Target, a [ribosomal protein bS18]-alanine N-acetyltransferase from the Parcubacteria group: MKSKLIIRKFSASDMERIVEIEKASFPQGAYSKTRLKNLSKKHPNDFLIAQLADEIVGYVIAYHKAGKIDFDSLAVDKKYRKLGIGKKLVEFVLNRFRKKGLKKASLEVRSSNKKAIAFFQNLGFKTTKVIKHYYRDGEDAYLMEKI

Starting nanobody: QVQLQESGGGLVQAGGSLTLSCAVSGLTEDVWGNGWFRQAPGKEREFVAAIDLIYGSTYYTDSVKGRFTISRDNAKNTVFLQMNSLKPEDTAVYYCAASDTYIVDEPDDPEDYNYWGQGTQVTVSS

Modelled complex:
Amino acid sequence: MKSKLIIRKFSASDMERIVEIEKASFPQGAYSKTRLKNLSKKHPNDFLIAQLADEIVGYVIAYHKAGKIDFDSLAVDKKYRKLGIGKKLVEFVLNRFRKKGLKKASLEVRSSNKKAIAFFQNLGFKTTKVIKHYYRDGEDAYLMEKI
Amino acid sequence: QVQLQESGGGLVQAGGSLTLSCAVSGLTEDVWGNGWFRQAPGKEREFVAAIDLIYGSTYYTDSVKGRFTISRDNAKNTVFLQMNSLKPEDTAVYYCAASDTYIVDEPDDPEDYNYWGQGTQVTVSS
């Protein structure tokens, strides 16, 4: 059976699967269904779905904010990690905005999330600031940026 | 709300060249890929060429490789198919297509394209 990877915009029928991936990926601080719904309405063109065959396997929410591409959320289903889906989602977003003249990107990540930090470092992001007590539990965030 | 209008078809002798154009209008920011398909009488519509608008990658069916070139002028929102060394077997109605879905691997499936033009006839005489 041919496996086809596509990237497309979020639709309302995706919500239950996205909530599942979000909760599994962020056991602390997962976005609520209401938060995800609000983001999809505020940024309808910037909530993107990775789909392998008929299965949703990941998503990215990234939009223009203050002259930068703000990567608000990115997750890949654990079952499908190490297939490069996260890299493809980030690169798709960067290239799409570059054609619109926007090169700078940024994100916040928990200072303890070594896997995510390494992932974004391999994509050319660098930690430029530590934001103390950024998360509700008191954990610091790293601000990571790409030029 | 994407509209596609082909032009540039016509009659040409074998070995000749034609350039097809496809004007893309409407919500063009929703288009992430373009393709050309063709259909000869009594045959299924078949893939000819595609270009993705994110990375600029191009794809061709084997029978046109080295003879046809797909390109896009983003400022004009126009897709082109340069057809060189035309053969009678290239005779078909040529359709421009657009997708609001990015196909990572193989953009050769007509079911992955959401928007279609009306077609332009290309006839290659011997």

The site spans the target's N-terminal segment, including strand residues L5 to K9, and a helix bearing K88, F92 and N95. The nanobody meets it with all three CDR loops, and CDR3 pairs with the strand through backbone hydrogen bonds. Numbering is sequential along each chain rather than by an antibody scheme, and all substitutions are in the nanobody. Every structure and binding effect here is computed, not measured.

## Step 1: positions 32 and 53

The substitutions are W to Q at position 32 (CDR1) and L to I at position 53 (CDR2). W32 rests against target I7, R8, K9, L48 and F92, while L53 only grazes target K99. Predicted binding is much weaker, and the variant cannot be placed reliably. Losing the broad indole ring is the likelier cause, though the substitutions are not separated.

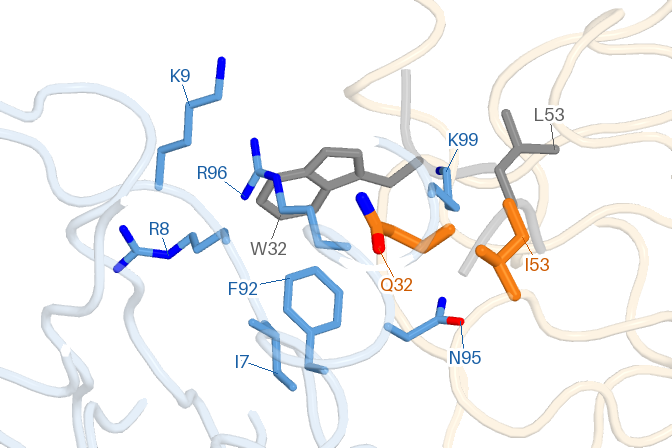
W to Q at 32 and L to I at 53 near target I7, F92 and K99, with old side chains gray, new ones orange and target residues blue. In every panel, a dashed line is a polar contact in that particular model; the text goes by what most predictions agree on, which may be fewer bonds.

## Step 2: positions 103 and 112

CDR3 receives I to M at position 103 and D to G at position 112. Both original residues contact target K4, D112 with a salt bridge. Predicted affinity is essentially unchanged, and neither substitution is kept. M103 brushes target L5 and I6, and G112 makes no lasting contact. The salt bridge may be dispensable, or the methionine may offset its loss.

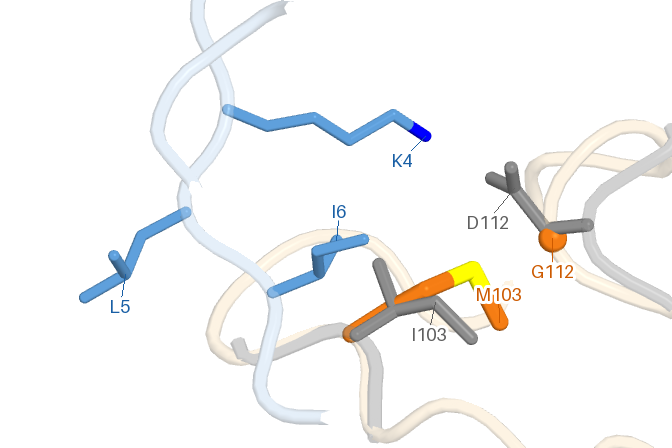
I to M at 103 and D to G at 112, with target K4, L5 and I6.

## Step 3: position 32

W to A at position 32 removes the ring lying between the target's strand and F92. The modelled interaction gets much weaker, with no dependable binding geometry. This isolated substitution marks W32 as an anchor, probably because a methyl group cannot cover the same surface.

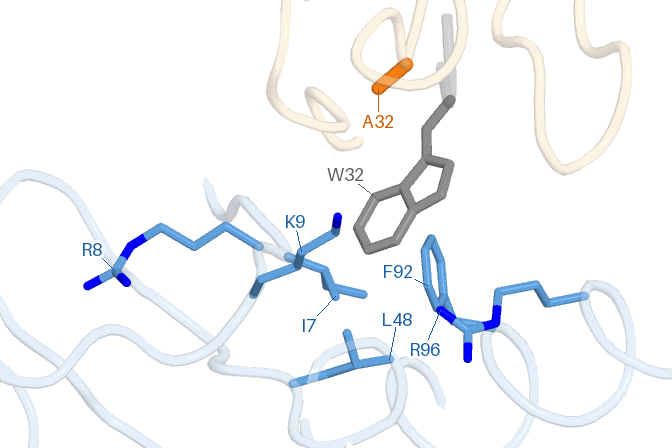
W to A at 32, with target I7, R8, K9, L48 and F92.

## Step 4: positions 32 and 104

W to F at position 32 accompanies V to I at position 104 (CDR3). W32 holds its five target neighbours, and V104 pairs with the backbone of target L5 while touching L5 and K88. Predicted affinity falls sharply, and the complex is too uncertain to assign contacts. A smaller aromatic ring may not replace indole, but I104 could also contribute.

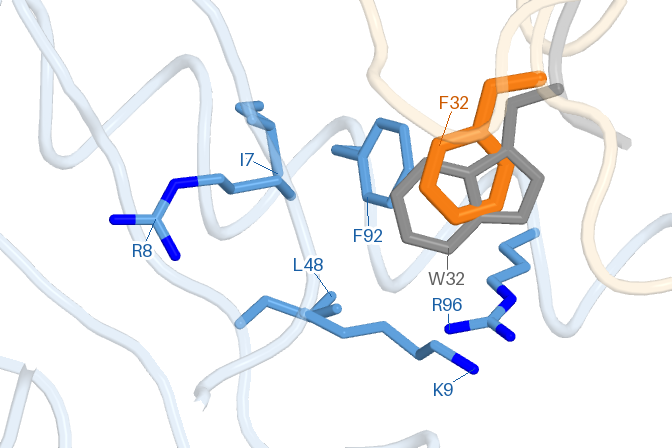
W to F at 32, with target I7, R8, K9, L48 and F92.

## Step 5: position 109

D to E at position 109 lengthens a CDR3 side chain that forms a salt bridge with target K4. Predicted binding is stronger, and this becomes the running best. E109 itself only skims K4, but nanobody D108 takes up a salt bridge with it and E106 gains a backbone hydrogen bond to it. I103 also reaches target I6, while D112 loses its packing against K4 but keeps its salt bridge. The gain plausibly comes from the loop resettling.

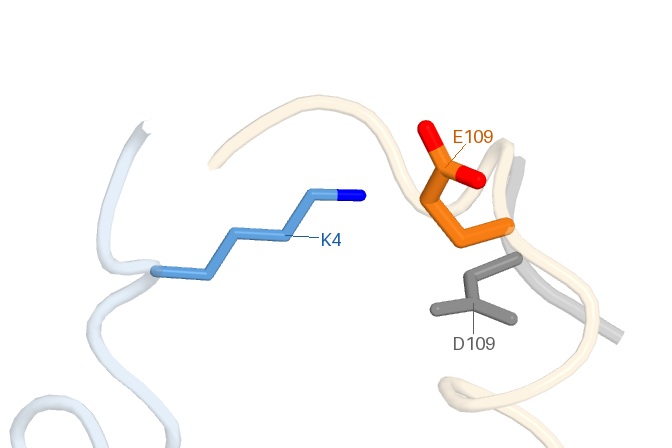
D to E at 109, with target K4.

## Step 6: position 106

E to P at position 106 alters the CDR3 residue with that backbone hydrogen bond to target K4. The modelled interaction gets weaker. P106 retains the bond, so the contacts do not explain the result. Proline's rigidity or the lost charge beside a lysine-rich segment may be responsible.

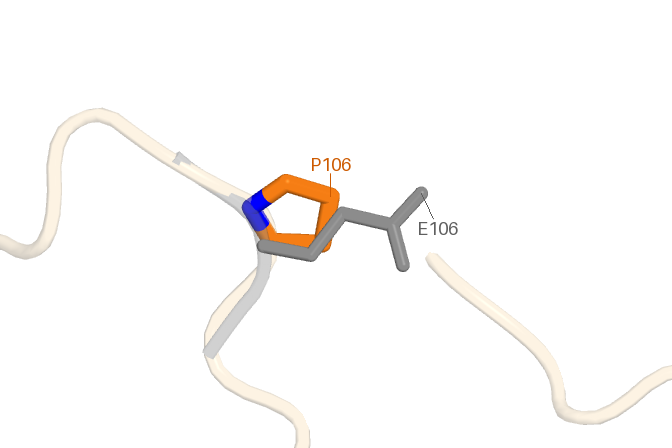
E to P at 106, with no target residue close enough to be drawn.

## Step 7: positions 103 and 112

This step combines I to V at position 103 with D to E at position 112. I103 lies against target K4 and I6, and D112 forms a salt bridge with K4. Predicted affinity rises, and both substitutions enter the running best. V103 contacts only K4, while E112 keeps the salt bridge and adds packing against that lysine. Glutamate's longer reach may help, though neither substitution can be credited alone.

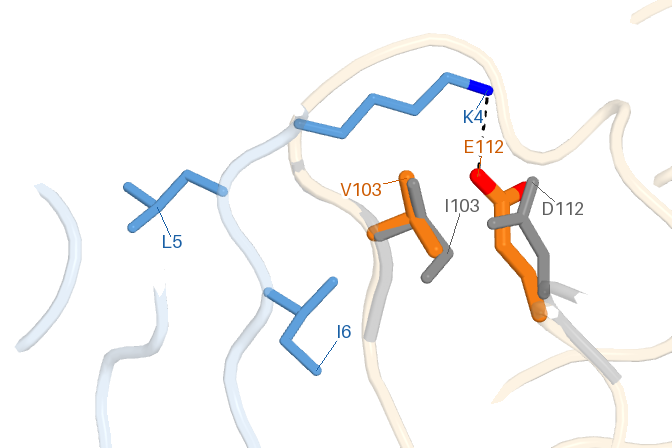
I to V at 103 and D to E at 112, with target K4, L5 and I6.

## Step 8: position 106

E to P at position 106 is applied to the updated running best, where E106 still makes its backbone hydrogen bond to target K4. Predicted binding is again weaker. The bond again survives, suggesting that charge or loop flexibility matters here.

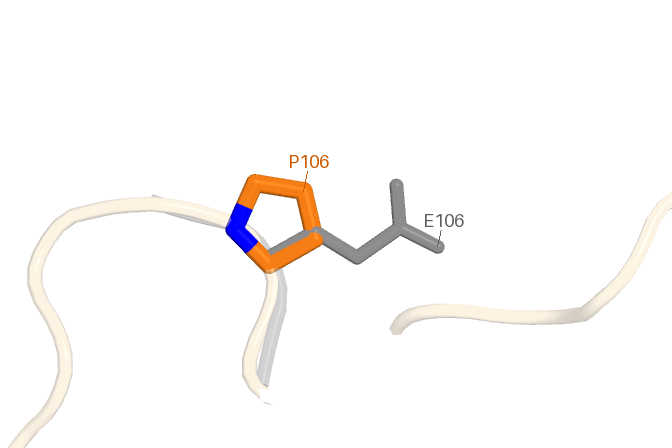
E to P at 106, with no target residue within drawing distance.

## Step 9: positions 55 and 101

The substitutions are Y to F at position 55 (CDR2) and T to M at position 101 (CDR3). Y55 hydrogen bonds to the backbone of target F92 and leans on N95, and T101 touches target I6 and R8. The modelled interaction gets stronger, and both are carried forward. F55 gives up the hydrogen bond but lies along E91, F92 and N95, while M101 contacts only I6. Each replaces a hydroxyl-bearing side chain with a nonpolar one, which may suit these surfaces, but their shares are unresolved.

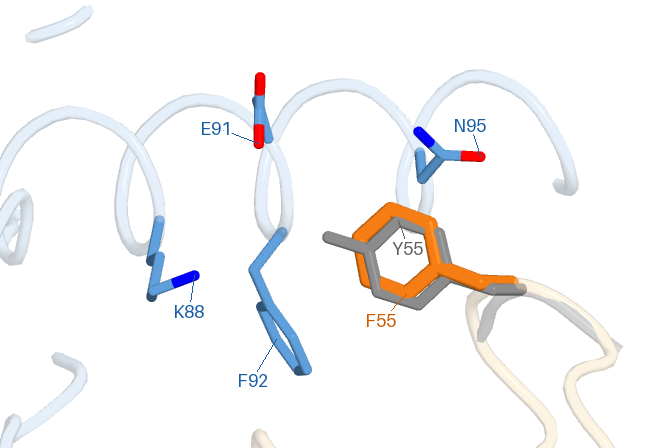
Y to F at 55, with target K88, E91, F92 and N95.

## Step 10: position 54

I to Y at position 54 enlarges a CDR2 residue whose sole target contact is F92. Predicted affinity falls steeply. Y54 touches F92, R96 and K99 and gains a backbone hydrogen bond to N95, but nanobody F55 loses target E91. Despite its extra contacts, the ring probably shifts CDR2 from a better fit on the helix.

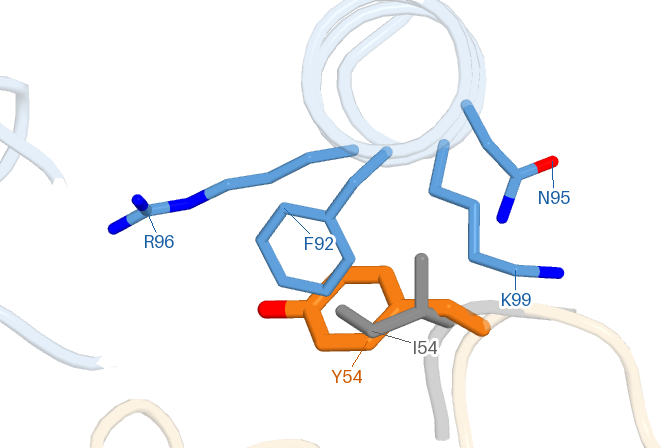
I to Y at 54, with target F92, N95, R96 and K99.

## Step 11: positions 32 and 106

W to D at position 32 is paired with E to D at position 106. W32 now touches target R96 as well as its original neighbours, and E106 has its backbone hydrogen bond to K4. Predicted binding is far weaker, and no trustworthy complex emerges. Even near basic residues, a small carboxylate seems a poor replacement for the ring. The effect of D106 is not isolated.

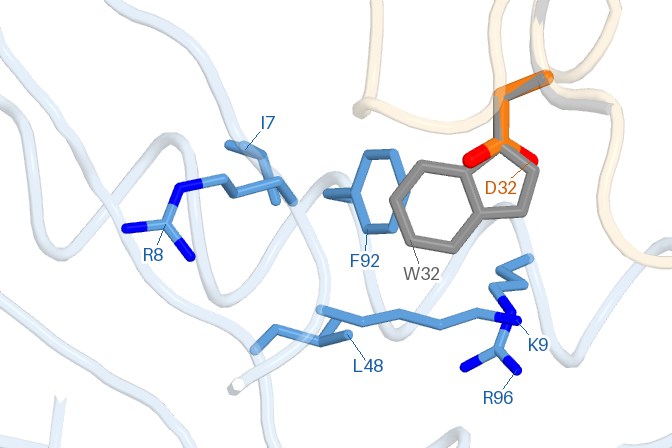
W to D at 32, laid onto the earlier design's pose, with target I7, R8, K9, F92 and R96.

## Step 12: position 102

Y to F at position 102 removes the hydroxyl from a CDR3 residue that pairs with the backbone of target I7 and rests against I7 and F92. Predicted affinity holds level, and the running best keeps Y102. F102 makes the same contacts, so the hydroxyl appears to add little.

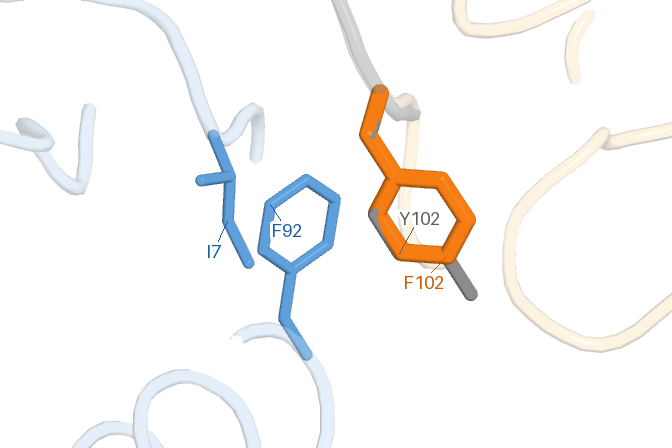
Y to F at 102, with target I7 and F92.

## Step 13: positions 32 and 54

W to L at position 32 comes with I to M at position 54. W32 spans the target's strand, L48, F92 and R96, and I54 touches F92. The modelled interaction gets weaker. L32 retains only F92. M54 reaches F92, N95 and R96, with a backbone hydrogen bond to N95, while nanobody F55 loses E91 and F92. Both the lost strand contacts and a shifted CDR2 could contribute.

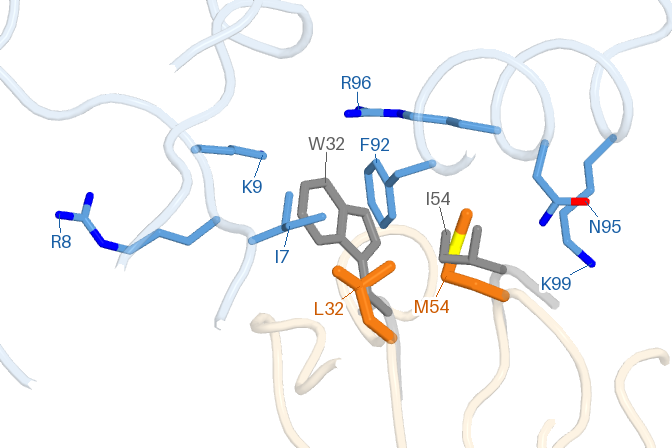
W to L at 32 and I to M at 54, with target I7, K9, F92, N95 and R96.

## Step 14: positions 103 and 108

CDR3 receives V to F at position 103 and D to Y at position 108. V103 sits against target K4, and D108 forms a salt bridge with it. Predicted binding is much weaker. F103 contacts target I6 instead, and Y108 scarcely reaches K4. Loosening both holds on the lysine is a plausible cause, though either substitution could dominate.

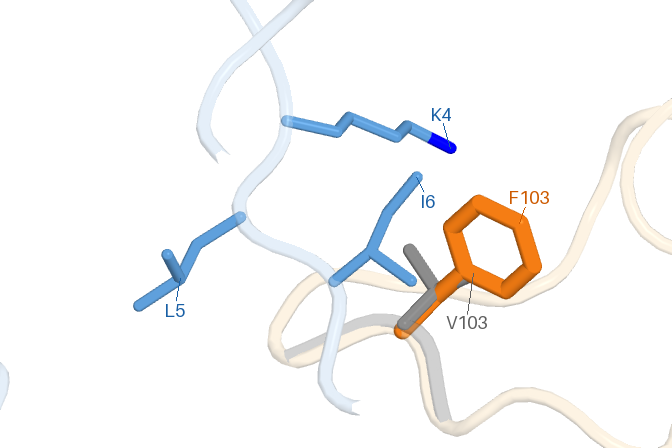
V to F at 103, with target K4, L5 and I6.

## Step 15: positions 54 and 106

I to W at position 54 joins E to D at position 106. I54 contacts target F92, and E106 makes its backbone hydrogen bond to K4. Predicted affinity drops sharply. W54 extends from F92 to R96 and K99, and nanobody F55 again loses E91. D106 trades the hydrogen bond for packing against K4 and a salt bridge with target K2. The resemblance to step 10 implicates bulk at position 54, without clearing D106.

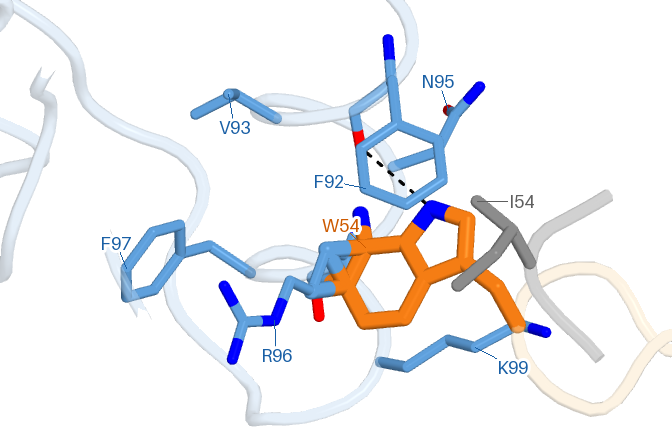
I to W at 54, with target F92, N95, R96 and K99.

## What the target favors

The best design overall comes from step 9: QVQLQESGGGLVQAGGSLTLSCAVSGLTEDVWGNGWFRQAPGKEREFVAAIDLIFGSTYYTDSVKGRFTISRDNAKNTVFLQMNSLKPEDTAVYYCAASDMYVVDEPDEPEEYNYWGQGTQVTVSS

It carries F55, M101, V103, E109 and E112. Its predicted binding is far stronger than that of the starting nanobody, and its interface is modelled with confidence.

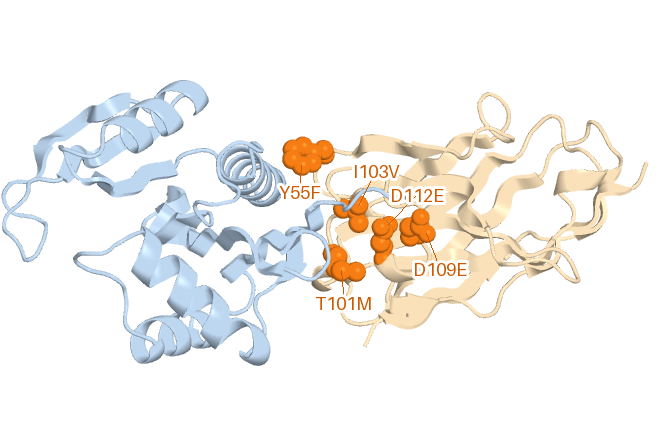
The whole final complex, with the target pale blue, the nanobody pale orange and side chains that differ from the start as orange spheres.

The predictions favor tryptophan at nanobody position 32, bridging the target's strand and helix, and a compact isoleucine at 54 against target F92. Position 102 accepts either Y or F and, with V104, pairs with the strand's backbone. Nonpolar F55 and M101 are favored together, against the helix and target I6 respectively. Around target K4, the favored arrangement is a small V103 within an acidic loop of E106, D108, E109 and E112. Nanobody D30 keeps a salt bridge with target K9, although its importance is untested.

The predictions argue against replacing W32, placing a large aromatic at 54 or proline at 106, and combining aromatics at 103 and 108. Added contacts are a poor guide when they come at the expense of a neighbouring residue's fit.